Scientist: The target is an STI1 domain-containing protein from Rotaria.

Target sequence: MEGYQQCTIGSSDDSEEVRKRALADPEIQQILGDPSMCLILDQMQNEPLAICEHLRNPVIAQKIQKLMNAGIIAIHLI

Starting binder: SDERIRRLAEEAWRSWKETGSFPGLISEVRSFSEEEMERFFYFAARYAMREARRAGFSPLEQKLVVAAFLAHIAMALQQ

Predicted starting complex, target first:
Amino acid sequence: MEGYQQCTIGSSDDSEEVRKRALADPEIQQILGDPSMCLILDQMQNEPLAICEHLRNPVIAQKIQKLMNAGIIAIHLI
Amino acid sequence: SDERIRRLAEEAWRSWKETGSFPGLISEVRSFSEEEMERFFYFAARYAMREARRAGFSPLEQKLVVAAFLAHIAMALQQ
């Protein structure tokens, strides 16, 4: 009789599902639909220190805070 | 040097991931020159993006992780 293969797949905790639900949140989707926020997210790729200046704007800071609280919180899953 | 700054950025990521905070390293980062701070944030962004990509995050999720991490650092620097 052959032994069992170790083809165990997959986490029972599905970080992808958590992230997808967080991104599906209408409030998060509204923020991602804001062209100013999209530009800021793109800017972080090559000019990340600019985040400090953006956080001085309370409207932008609030939106960033909501993004921080969303499923990006699932950073512990990394 | 760039090597020191890069290592500190990697340590910031690990500390944030493990504790949600930056115990012990924020005072050193606060002492950086403007040029050192630019390099620190650059290395931090690149490291966070690499780690998120390795964990299977989509390109959009990678950008969000980077922005969240950088924002936490910036807020910690402001107190």
């Amino acid at each position: 009789m052959e032994g069992y293969q170790q083809c165990t797949i997959g986490s029972s905790d599905d970080s992808e599902e958590v992230r997808k639900r967080a991104l599906a949140d209408p409030e998060i989707q509204q923020i991602l639909g804001d062209p100013s926020m999209c530009l800021i997210l793109d800017q972080m790729q090559n000019e990340p220190l600019a985040i400090c200046e953006h956080l001085r704007n309370p409207v932008i800071a609030q939106k960033i805070q909501k993004l921080m609280n969303a499923g990006i919180i699932a950073i512990h899953l990394i | 040097s760039d090597e020191r700054i890069r290592r500190l950025a990697e340590e910031a990521w690990r500390s944030w991931k493990e504790t949600g905070s930056f115990p012990g390293l924020i005072s050193e980062v606060r002492s950086f020159s403007e040029e050192e701070m630019e390099r620190f944030f650059y290395f931090a962004a690149r490291y966070a993006m690499r780690e998120a990509r390795r964990a299977g995050f989509s390109p959009l999720e990678q950008k969000l992780v980077v922005a969240a991490f950088l924002a936490h650092i910036a807020m910690a620097l402001q107190q």

All structures and binding effects here are predictions and may be mistaken.

What does K63->F do in the binder's fourth helix?

Colleague: Predicted binding is much weaker, and no reliable bound arrangement emerges. The lysine forms a salt bridge with target D42. Phenylalanine cannot, so losing that charge pairing or adding bulk may be responsible.

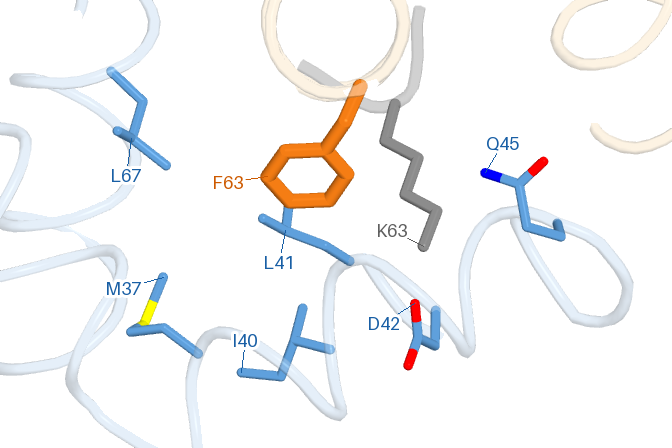
K63->F overlaid on the earlier design's pose near target L41, D42 and Q45, with the old side chain gray, the new one orange and target residues blue. Throughout, dashed lines are the polar contacts of just the one model drawn; the text follows the consensus of the predictions, so the two can differ.

Scientist: And W16->L, in the first helix?

Colleague: Predicted binding is improved, making this candidate the current lead. Tryptophan rests against target I75, whereas leucine meets I73, and binder W13 switches likewise. The smaller side chain may let the helix settle differently against this hydrophobic stretch, although binder K17 loses a hydrogen bond to target H76's backbone.

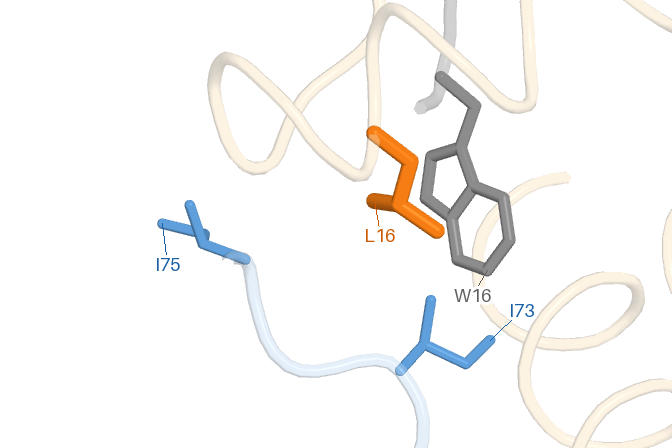
W16->L beside target I73 and I75.

Scientist: What about F69->M, in the fourth helix?

Colleague: It underperforms the current lead in silico. Phenylalanine only grazes target I73, and methionine only grazes I75, so direct contacts explain little. The ring may instead support the binder's own fold.

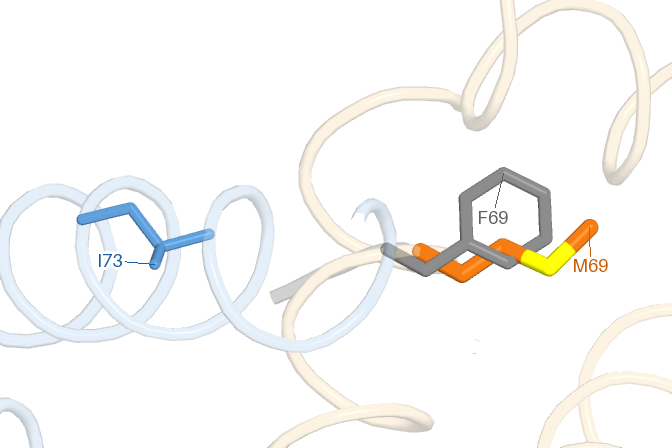
F69->M near target I73.

Scientist: Does reversing a third-helix charge with E38->R matter?

Colleague: Predicted binding is essentially unchanged, so glutamate stays. Either side chain just brushes target L49, which suggests that charge matters little at this edge.

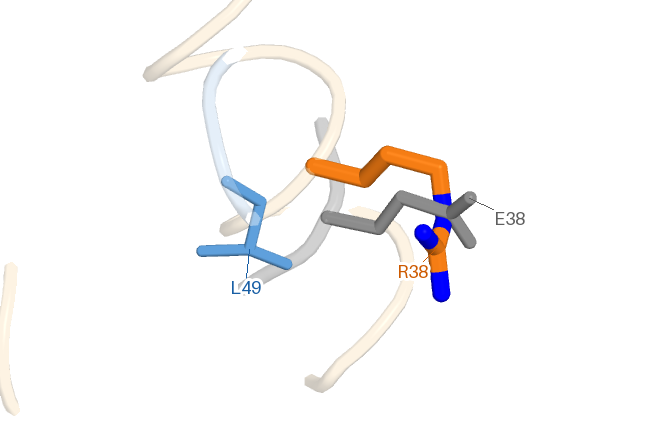
E38->R near target L49.

Scientist: How does A71->M fare in the fourth helix?

Colleague: It brings a predicted loss. Alanine touches target M68, while methionine also reaches I51, L55, I64 and Q65. However, binder L64 loses target L32 and the first helix's contacts rearrange, so the longer side chain may disturb the fit elsewhere.

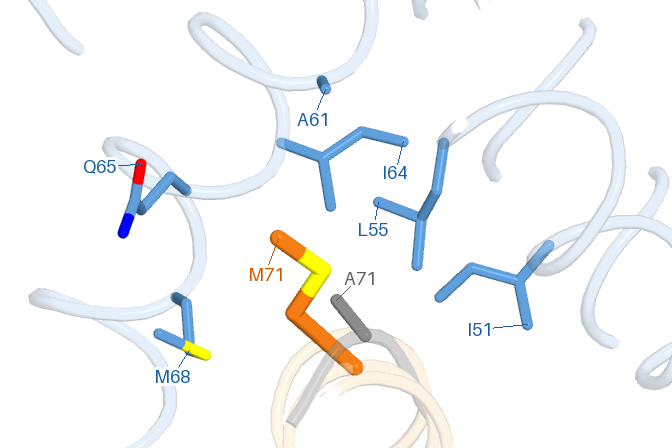
A71->M among target I51, L55, I64, Q65 and M68.

Scientist: And next door, H72->V?

Colleague: Predicted binding stays about level, and histidine remains. Valine preserves the contact with target M68 and adds I72, so histidine's polar ring seems dispensable.

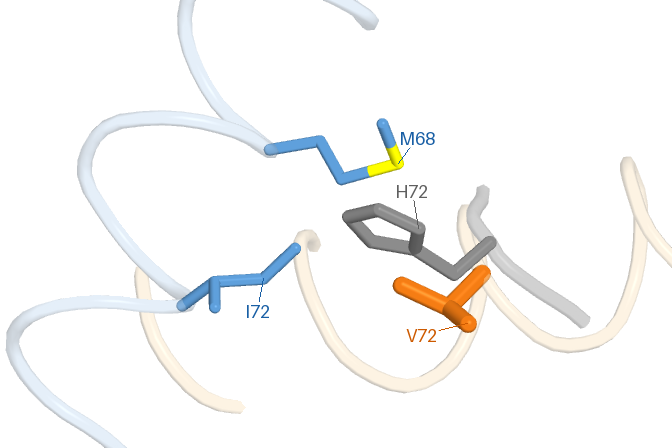
H72->V beside target M68 and I72.

Scientist: Suppose K63->W and A71->M come together?

Colleague: Predicted binding is sharply reduced. Tryptophan trades the salt bridge to target D42 for contacts with L32, M37, C38 and L41. Methionine reaches beyond target M68 to M44, I51, I64 and L67, and the binder shifts. A71->M alone costs less, so the tryptophan probably adds to the damage.

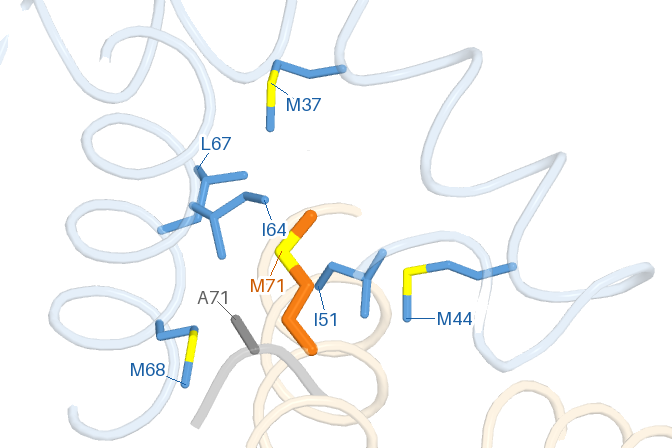
A71->M in the paired candidate, among target M44, I51, I64, L67 and M68.

Scientist: What about F41->R in the third helix with L70->Y in the fourth?

Colleague: The predicted loss is large, with no dependable docking position. In the current lead, phenylalanine covers target P48, L49, I51 and C52, and leucine meets M44 and P48. A charge or a bulky polar ring could each disrupt this nonpolar patch, but their effects cannot be separated.

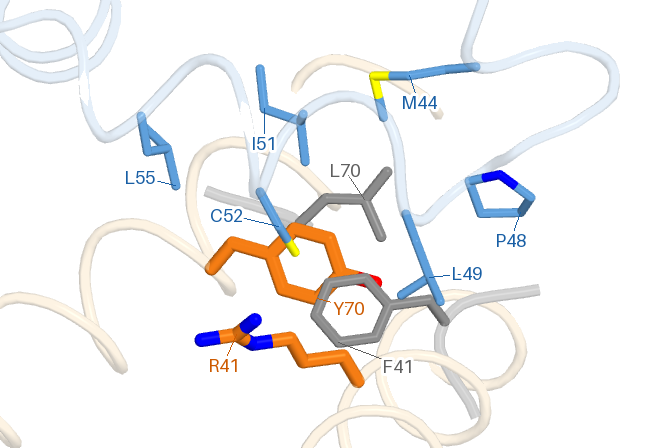
F41->R and L70->Y with target M44, P48, L49, I51 and C52.

Scientist: And K63->W paired with H72->L?

Colleague: That candidate underperforms heavily in silico. Tryptophan contacts target Q45 instead of pairing with D42, while leucine keeps M68 and adds I72. Since valine is tolerated at binder position 72, suspicion falls on losing the lysine, though neither replacement is tested alone.

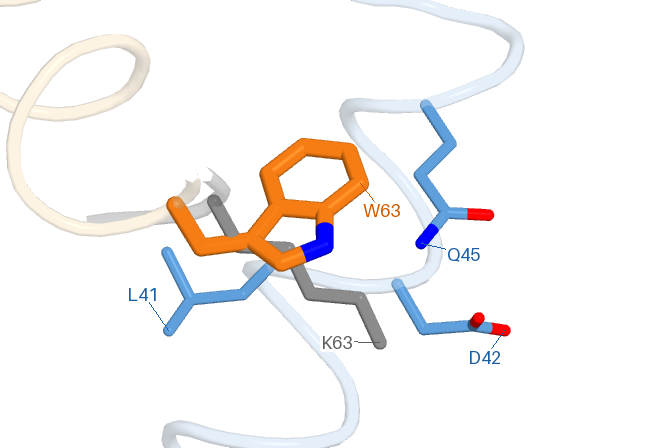
K63->W near target L41, D42 and Q45.

Scientist: What happens with L64->Y, in the fourth helix?

Colleague: Predicted binding is weaker. Leucine nestles among target I28, L32, L41, L67 and I72. Tyrosine keeps only L67 of these, while touching G71 and hydrogen-bonding to its backbone. Its larger, polar-tipped ring probably fits this greasy pocket poorly.

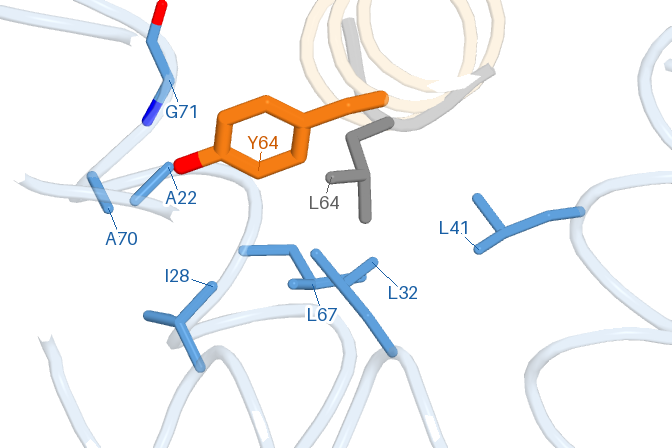
L64->Y among target I28, L32, L41, L67 and G71.

Scientist: And F57->M, in the loop before that helix?

Colleague: There is no clear predicted change, so phenylalanine stays. It lies against target R19 and I72, and methionine retains only R19. A flexible hydrophobic side chain apparently suffices here.

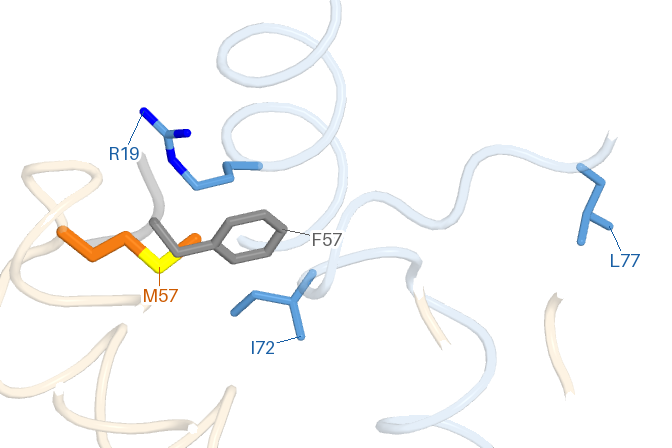
F57->M near target R19 and I72.

Scientist: How does L64->I compare?

Colleague: It roughly matches the current lead in silico and is not kept. Of leucine's pocket contacts, isoleucine retains only target L32. Tyrosine also sheds contacts but fares worse, so size and nonpolar character seem to matter more than the exact neighbours.

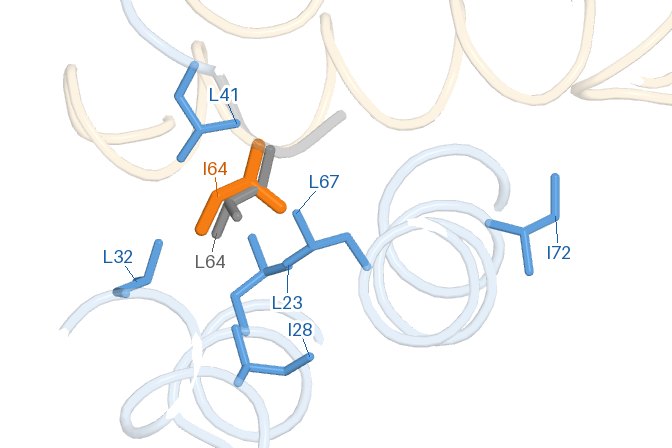
L64->I among target I28, L32, L41, L67 and I72.

Scientist: What about F41->L with A68->V in the fourth helix?

Colleague: Predicted binding is about the same, and neither carries forward. Leucine holds target P48 and L49 but gives up I51 and C52. Valine adds target M68 to alanine's L67 and I73. Both modest hydrophobic swaps may be tolerated, or one may offset the other.

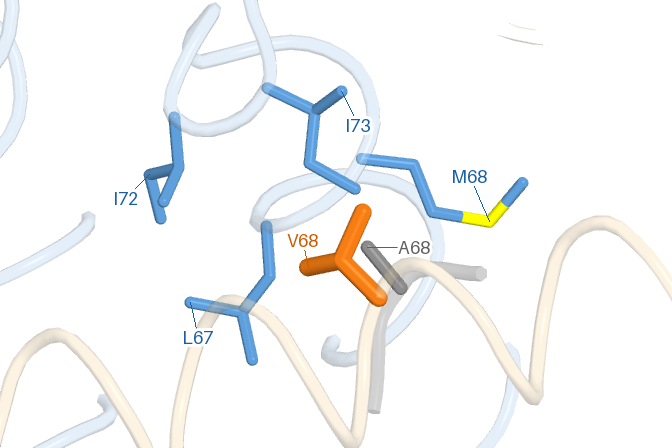
A68->V beside target L67, M68 and I73.

Scientist: And K17->I, in the first helix?

Colleague: Predicted binding is effectively unchanged, leaving lysine in place. Lysine skims target I73 and I75, while isoleucine rests on L77. Binder L16 and L64 lose target contacts, perhaps cancelling any benefit.

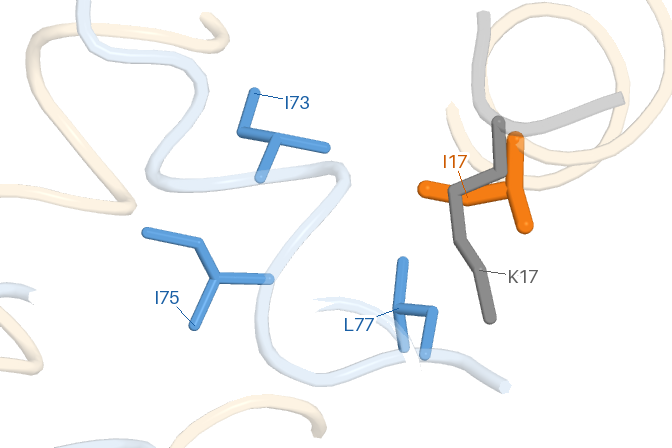
K17->I near target I73, I75 and L77.

Scientist: How do L60->M and L70->E fare together in the fourth helix?

Colleague: Predicted binding is reduced. Methionine keeps target L32 and exchanges L23 for C38, while glutamate keeps M44 and exchanges P48 for I51. A negative charge against nonpolar side chains is a plausible cause, but the pairing leaves that uncertain.

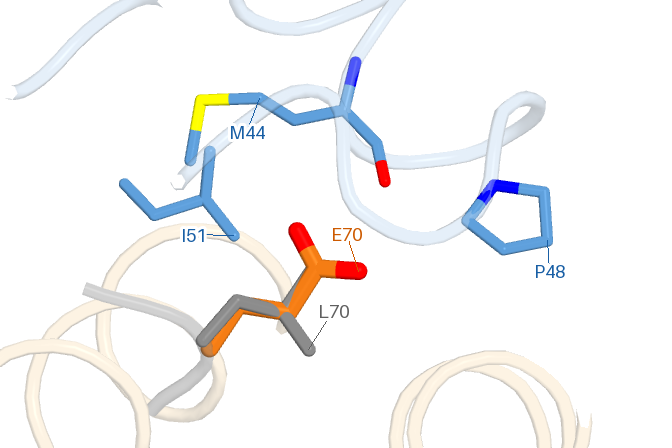
L70->E beside target M44, P48 and I51.

Scientist: And K17->R with A67->L in the fourth helix?

Colleague: This candidate outperforms the current lead in silico and takes its place. Where lysine makes only glancing contact, arginine lies against target I75 and hydrogen-bonds to its backbone. Alanine scarcely reaches target L41, M44 and L67, whereas leucine sits against all three. Anchoring the backbone and filling a hydrophobic gap could both help, and neither can be credited alone.

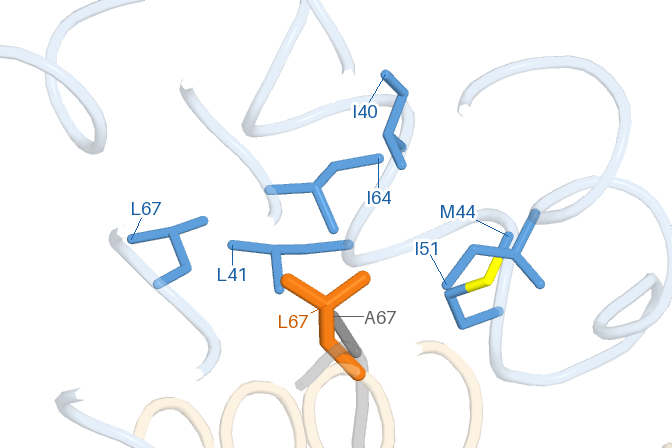
A67->L among target L41, M44 and L67.

Scientist: Which design comes out best overall?

Colleague: That one, carrying W16->L, K17->R and A67->L, with stronger predicted binding than the start and a confidently modelled interface.

Final binder: SDERIRRLAEEAWRSLRETGSFPGLISEVRSFSEEEMERFFYFAARYAMREARRAGFSPLEQKLVVLAFLAHIAMALQQ

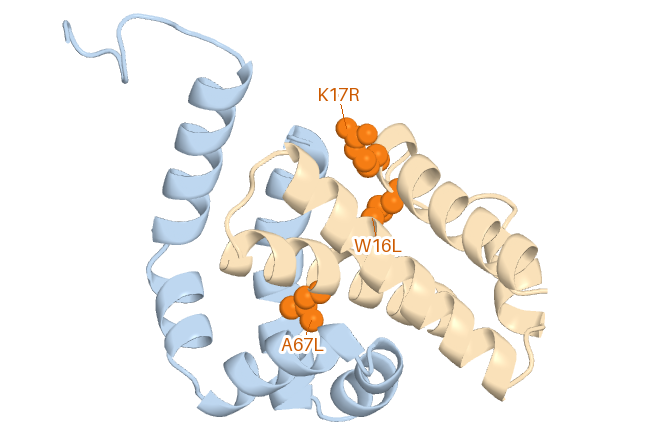
The final complex, with the target pale blue, the binder pale orange and side chains that differ from the start as orange spheres.

Scientist: So what does this target want from a binder?

Colleague: The predictions favor a largely hydrophobic face with carefully sized side chains. On the binder's fourth helix, that means leucine or isoleucine at 64, small alanine at 71, and leucine at 67 and 70 against target M44, though those leucines are probed only in pairs. Binder F41 covers the patch around target P48, and F69 is worth keeping despite little direct contact. On the first helix, leucine is preferred to tryptophan at 16, and R17, introduced alongside binder L67, reaches the target's backbone.

Charged partners complete the interface: binder K63 pairs with target D42, and binder E61, never varied, with target R19. Binder positions 38, 57 and 72 tolerate the swaps tried. The predictions argue against aromatics at 63, tyrosine at 64, methionine at 69 or 71 and, more tentatively, charges at 41 or 70.